Ranking minibinder variants against a Vibrionales outer membrane protein

The surface this binder covers is mostly one long helix, rich in leucine, alanine and threonine, together with parts of the neighbouring strands and loops. It belongs to an outer membrane protein beta-barrel domain-containing protein from Vibrionales.

Target sequence: MNITSKRILALTTLATLAASGQVLAEGRNNSIEAGATFVGGNEMFALGYSRDLGNNIVTGGGVFFGDNAVDMSESNDQDAWGMYANVGYRFEIAEFDIIPKIGLNYFNADVDIKSGEHSGESMNIDNIYASIGGTVNWRMVGLTVDYGKINDSAINPMTNKKFEEDVVRATLSFNF

Starting design, a 76-residue minibinder: SPLIDGLFDFQKRTYRRVRDSSGDPDDRAFLNRLLKSTDDAQAEARAAGGDPEKAAAIKHDQAFSNLLAIALEDDN

Backbone model:
Amino acid sequence: MNITSKRILALTTLATLAASGQVLAEGRNNSIEAGATFVGGNEMFALGYSRDLGNNIVTGGGVFFGDNAVDMSESNDQDAWGMYANVGYRFEIAEFDIIPKIGLNYFNADVDIKSGEHSGESMNIDNIYASIGGTVNWRMVGLTVDYGKINDSAINPMTNKKFEEDVVRATLSFNF
Amino acid sequence: SPLIDGLFDFQKRTYRRVRDSSGDPDDRAFLNRLLKSTDDAQAEARAAGGDPEKAAAIKHDQAFSNLLAIALEDDN
């Protein structure tokens, strides 16, 4: 399925998730988010949802996906995706909520090399990594930034090095 | 719950549009699986009777499951 169709399906599904969450809401304690996960600077589309459990403990999670998360100098086909879960604590400071968070993330990528010396070779990444970050909310809008690092045993045939990348996620949220 | 039924219907309408515009049989098969899962959850939510919180929870959980399936789907 092409990436544009995946984004349409994912956004529609998230919208219905958020709307049903409004029925389940206990005050203004839900959030949806959209943005990007950057694996070594390569953008993956990210979507998520979080909820305050009613005690300032905020839990959330989401998904991210793309077709160009792993750097290759040769022509290639990629199928990359991931998921994340996080927990944080809400501090109310003036008109803002400040929510430091820690998270656990999963990243998967399958890369098939289509040109050059390594044509027909593949690279497979399957990695769990921790992340740290936080959310700043102002009324109905929020910004989240998280940082983690992937260290995987997979060897990139182009570089003959293990896959090691900084991972940054940045999302905008709507609080309801 | 008319609201929850409307959310299921909106979701399915979008899935059908994407399915019907695709020439790829693997895409059509995937969307038929999503539609089936969505239909089953809608039937379960209707069987919840007049309990809007139970219907909403069913819809919420199904939507999250579908979101994960969409992310995992091969995009090549």

The binder's first and third helices lie along the target helix, its second helix covers target M1, and its acidic tail sits near target D79. Each trial compares a variant with the parent, the best design so far. All structures and binding outcomes here are computer predictions, not measurements.

Which way does F10M shift affinity for the target? Neither way; predicted affinity is about the same. In the binder's first helix, F10 rests against target T12 and T16, which methionine only grazes. Binder H60 also loses contact with target Y49. The aromatic ring appears dispensable, but with nothing gained, the parent stays.

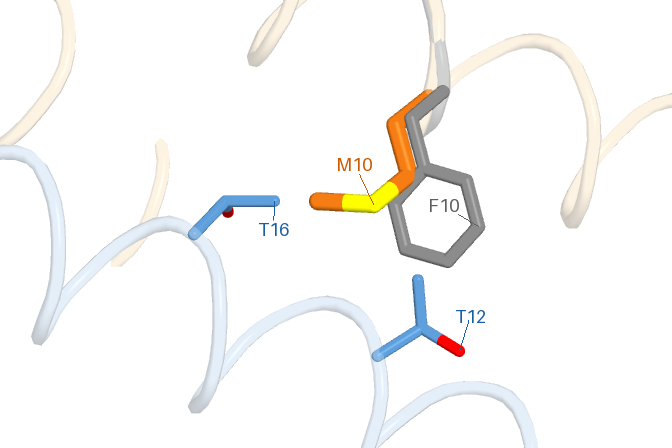
F10M beside target T12 and T16, with the old side chain in gray, the new one in orange and target residues in blue. Here and below, any dashes link polar atoms that lie close in one sampled model; only those that persist from model to model count as bonds in the text.

Is I70L worth making? Not for binding, where no change is expected. In the third helix, leucine keeps the backbone hydrogen bond to target K6 and the packing against target L9 and A10, giving up only the packing on K6. A similarly sized hydrophobic side chain seems to serve equally well. I70 stays.

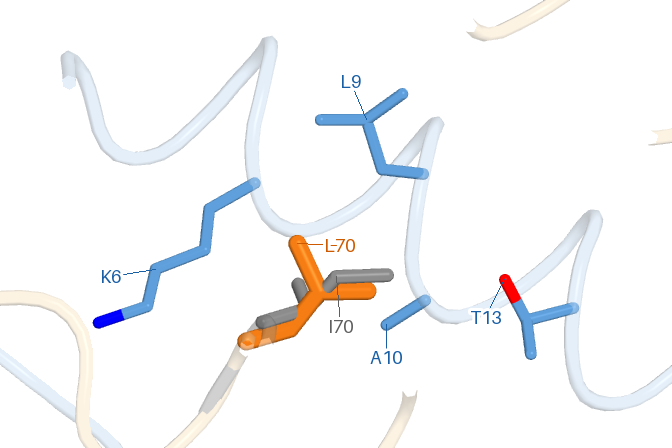
I70L with target K6, L9, A10 and T13.

Does N76Q cost us anything in binding? No, predicted binding holds. The binder's terminal asparagine only brushes target D77, Q78 and D79, and the longer glutamine finds no lasting partner, although binder E73 picks up contact with target M1. There seems to be little to lose here, and the parent is unchanged.

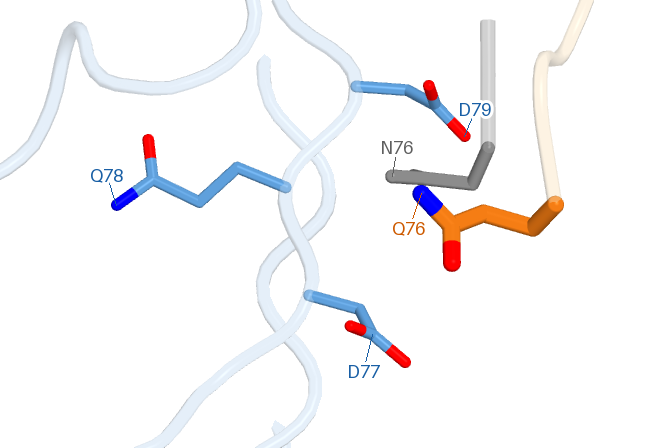
N76Q with target D77, Q78 and D79.

What should we expect L3Y and E53R together to do to binding? They are predicted to strengthen it. In the first helix, L3 hardly reaches target V23, whereas tyrosine lies against target A19 and V23 and hydrogen bonds to the A19 backbone. In the third helix, E53 only skims target L24. Arginine packs against it, hydrogen bonds to the backbone of target V23 and forms a salt bridge with target E26. Either edit could explain the gain, and both are carried forward.

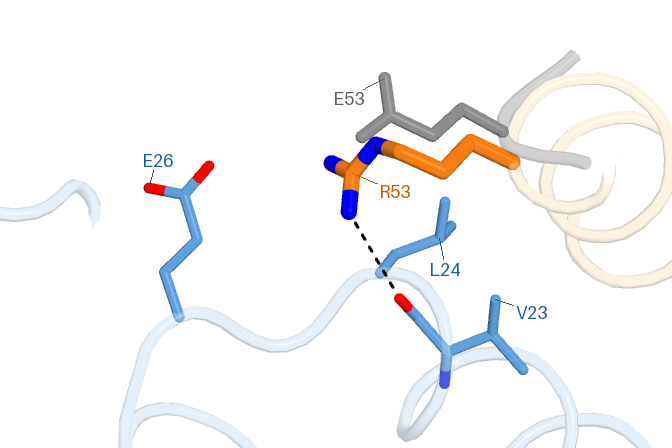
E53R with target V23, L24 and E26.

Would R17W with N76H make the binder better? Probably not; modelled binding looks unchanged. In the first helix, R17 has no stable contact with the target, while tryptophan reaches target I8. In the tail, N76 lies against target D77 and Q78 in this parent, while histidine just grazes target M1. The effects may be small or may cancel, and neither edit is kept.

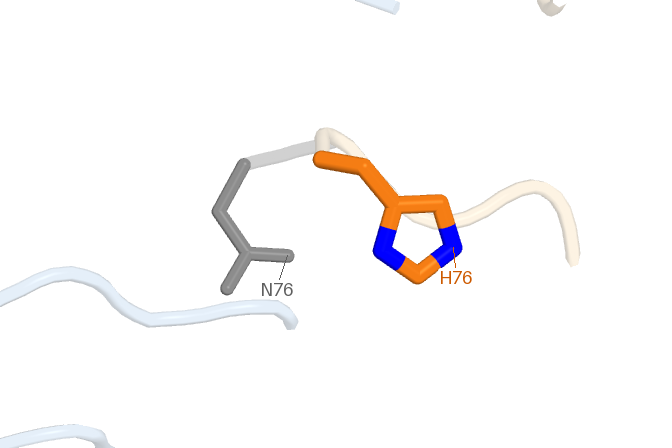
N76H, with the old binder laid onto the new pose and no target residue close enough to draw.

Does A71G weaken the interaction? No, the computed interaction is essentially unaffected. Near the end of the third helix, A71 touches target V63 and hydrogen bonds through its backbone to target K6. Glycine makes only glancing contacts. Nearby, binder L72 gains contact with target M83, and binder D75 replaces D74 in bonding to the backbone of target M1, which may compensate. The parent keeps alanine.

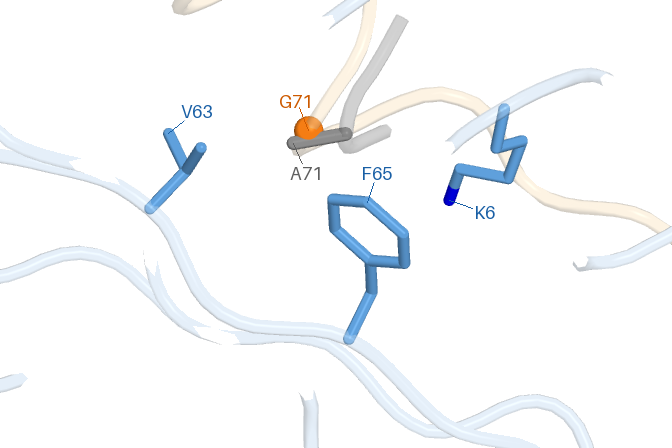
A71G with target K6, V63 and F65.

In which direction does L72A move affinity? Upward, according to the prediction. Leucine and alanine both sit against target W81 at the end of the binder's third helix, so the contacts do not explain the gain. A smaller side chain may simply fit more easily beside the bulky ring. L72A joins the parent.

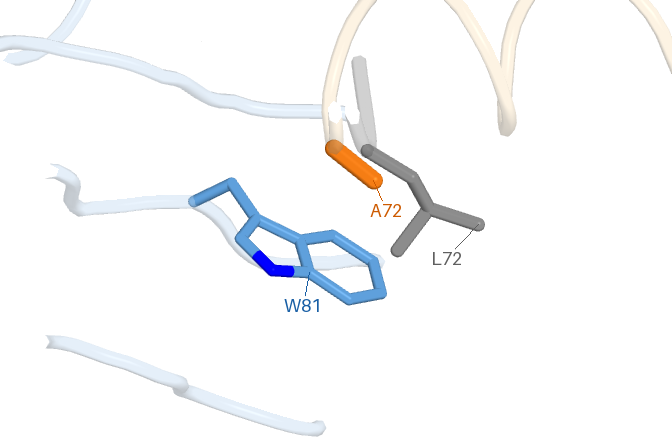
L72A beside target W81.

Is there anything to gain from R53A? Not in binding, which is expected to stay level. In this parent, R53 packs against target L24 and hydrogen bonds to the backbones of target V23 and L24. Alanine scarcely reaches L24, while binder L67 gains contact with target T13 and binder N76 bonds to target D79. Arginine therefore looks dispensable, hinting that L3Y mattered more in the earlier pair, though L3Y has not been tried as a single edit. R53 stays.

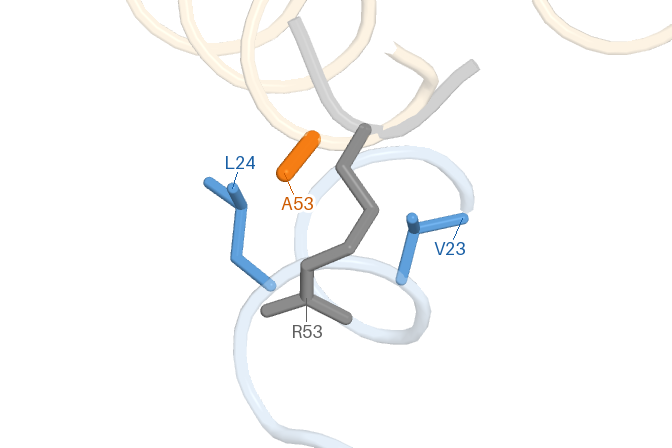
R53A with target V23 and L24.

Does L67F carry a cost in binding? Yes, a large loss is predicted. From the third helix, L67 fits against target A10 and V63, bridging the target's helix and a strand. Phenylalanine keeps both contacts and adds target L14 and L47, while binder D74 loses its packing against target D79. The ring may be too bulky for this space, and touching more residues need not mean fitting better. The edit is dropped.

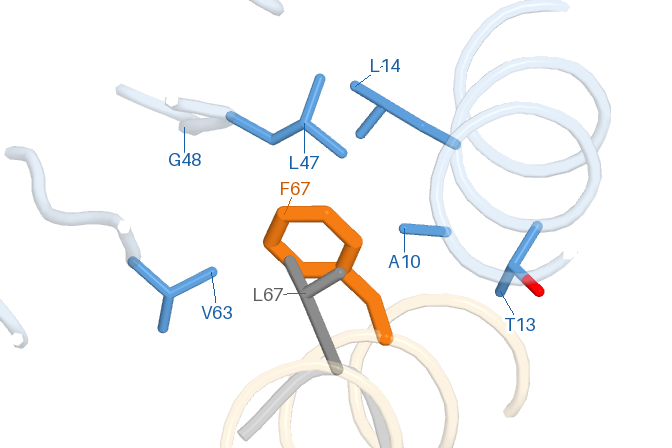
L67F among target A10, T13, L14, L47 and V63.

What, if anything, would I70H do to binding strength? It is predicted to weaken it greatly. Isoleucine packs against target K6, L9 and A10. Histidine keeps only L9 of these, and instead contacts and hydrogen bonds to target T13. The backbones of binder A71 and E73 both lose their hydrogen bonds to target K6. Since leucine is tolerated here, the likely problem is a polar ring in a site suited to aliphatic side chains. I70 remains.

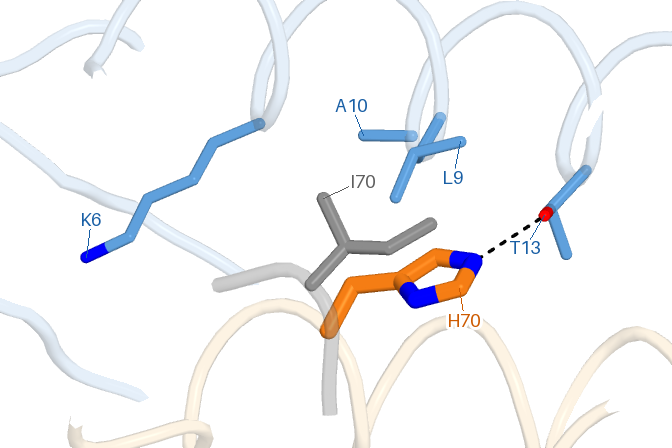
I70H with target K6, L9, A10 and T13.

Would D75S improve the binder? Probably, yes; predicted binding rises. In the tail, D75 holds a negative charge close to another on target D79. Serine removes that charge, hydrogen bonds to D79 through both side chain and backbone, and also bonds to target K6. Farther away, binder H60 gains a hydrogen bond to the backbone of target G21. Trading repulsion for hydrogen bonds plausibly explains the gain, and D75S is carried forward.

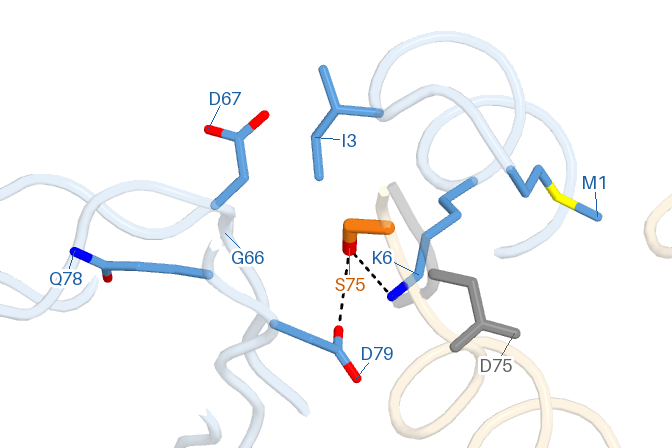
D75S with nearby target residues, including K6, D67 and D79.

Does A71W loosen the binder's hold on the target? Yes, the modelled interaction weakens sharply. Tryptophan keeps alanine's contacts with target K6 and V63, adds target W81 and M83, and hydrogen bonds to the backbone of target G82. However, binder D27 loses its hydrogen bond to target M1, and binder L31 loses its packing there. With glycine tolerated, this looks like a size limit, where a large ring disturbs the surrounding fit. Alanine is retained.

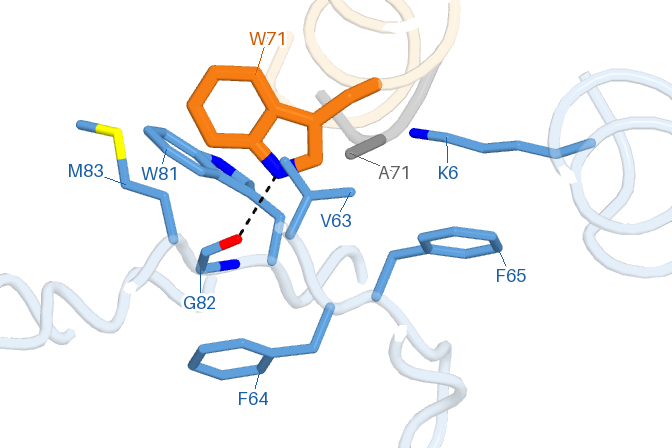
A71W among target K6, V63, W81, G82 and M83.

Where does F10W take affinity, up or down? Neither; computed affinity is about level. Tryptophan covers target T12 and T16 as phenylalanine does, and extends to target A15. Taken with F10M, this suggests a permissive position where a little more or less contact hardly matters. The parent keeps F10.

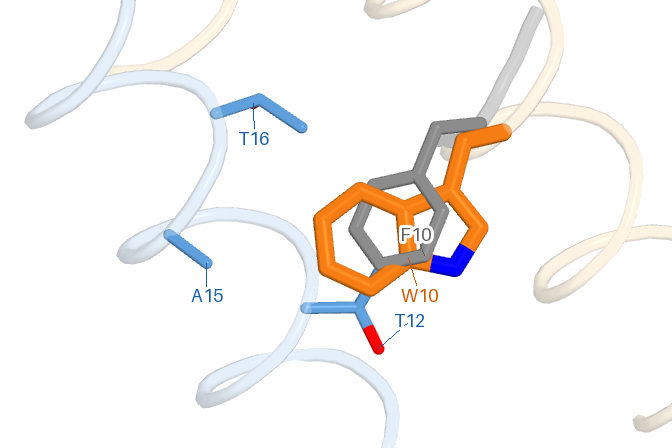
F10W with target T12, A15 and T16.

Is L67P worthwhile? Probably not; binding is predicted to fall steeply. Proline gives up leucine's contacts with target A10 and V63 and touches target T13 instead. The binder shifts on the target, with its Q11 losing a hydrogen bond to target T16 and its F30 and L31 leaving target M1. Proline lacks the backbone hydrogen that a helix needs, so it probably distorts the third helix as well as removing packing. L67 stays.

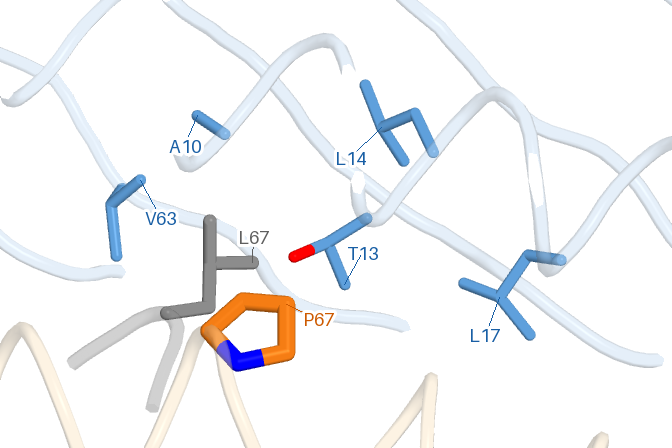
L67P with target A10, T13, L14, L17 and V63.

Do we lose any binding with D74P? No, the prediction is a gain. Proline preserves the backbone hydrogen bond between this tail position and target M1 while removing another negative charge near target D79. Binder N76 gains a backbone hydrogen bond to D79, although binder S75 loses its bond to target K6. Less repulsion is a likely cause, and in a loop, proline may also steady a useful shape. D74P enters the parent.

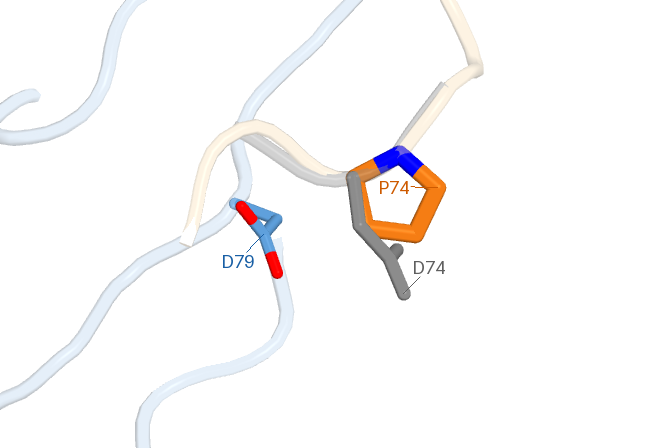
D74P near target D79.

Does L31F weaken the interaction with the target? Yes, the predicted interaction is weaker. In the second helix, both side chains lie against target M1 and L9. Elsewhere, binder E73 gains contact with M1 and binder K59 loses its packing against target T16. These changes do not clearly explain the loss, though the flat ring may fit less well than leucine. The edit is left out.

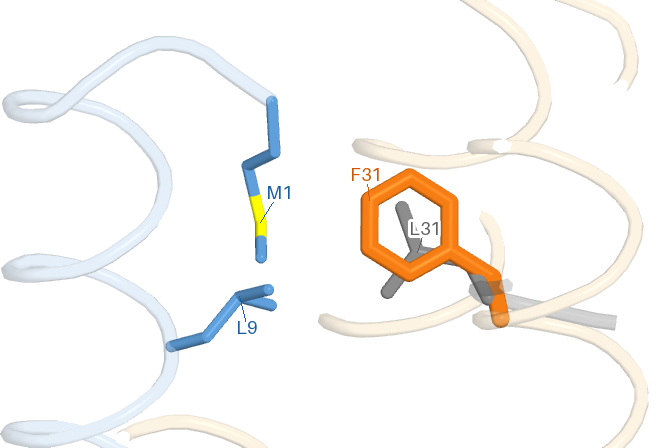
L31F with target M1 and L9.

The top-ranked design carries L3Y, E53R, L72A, D74P and D75S. Its predicted binding is far better than that of the start, and its interface is modelled with confidence.

Its sequence: SPYIDGLFDFQKRTYRRVRDSSGDPDDRAFLNRLLKSTDDAQAEARAAGGDPRKAAAIKHDQAFSNLLAIAAEPSN

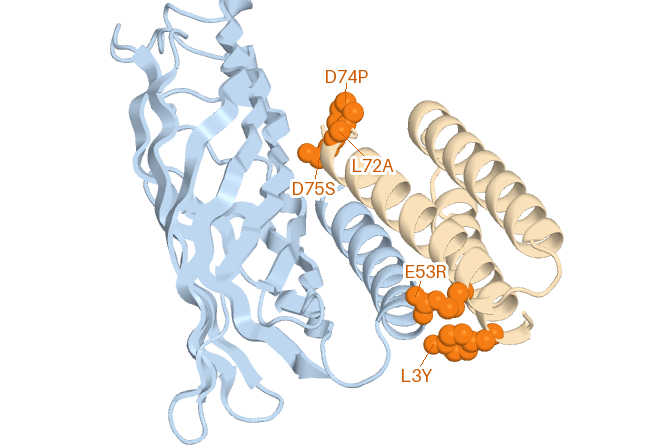
The whole final complex, with the target in pale blue, the binder in pale orange and the side chains that differ from the start as orange spheres.

For this target, the predictions favor a binder that follows the target helix with a mostly hydrophobic face. Binder L7, V18, A56, A63 and F64 supply packing, while Q11, Y15, K59 and H60 hydrogen bond to the target's threonines and serine, though none of these positions is tested by an edit. The positions shown to be sensitive prefer modest, nonpolar side chains: leucine at binder 31 and 67, isoleucine or leucine at 70, and alanine or glycine at 71. Aromatic rings at these sites, and proline at 67, are the things to avoid.

Around the edges, the predictions favor alanine over leucine at binder 72, and the pairing of Y3 and R53 near target V23 and L24, although the arginine appears replaceable. Binder positions 10 and 76 tolerate the changes tried. Near target D79, the predictions favor removing negative charge from binder 74 and 75, with a proline that preserves the backbone bond to target M1 and a serine that offers D79 a hydrogen bond.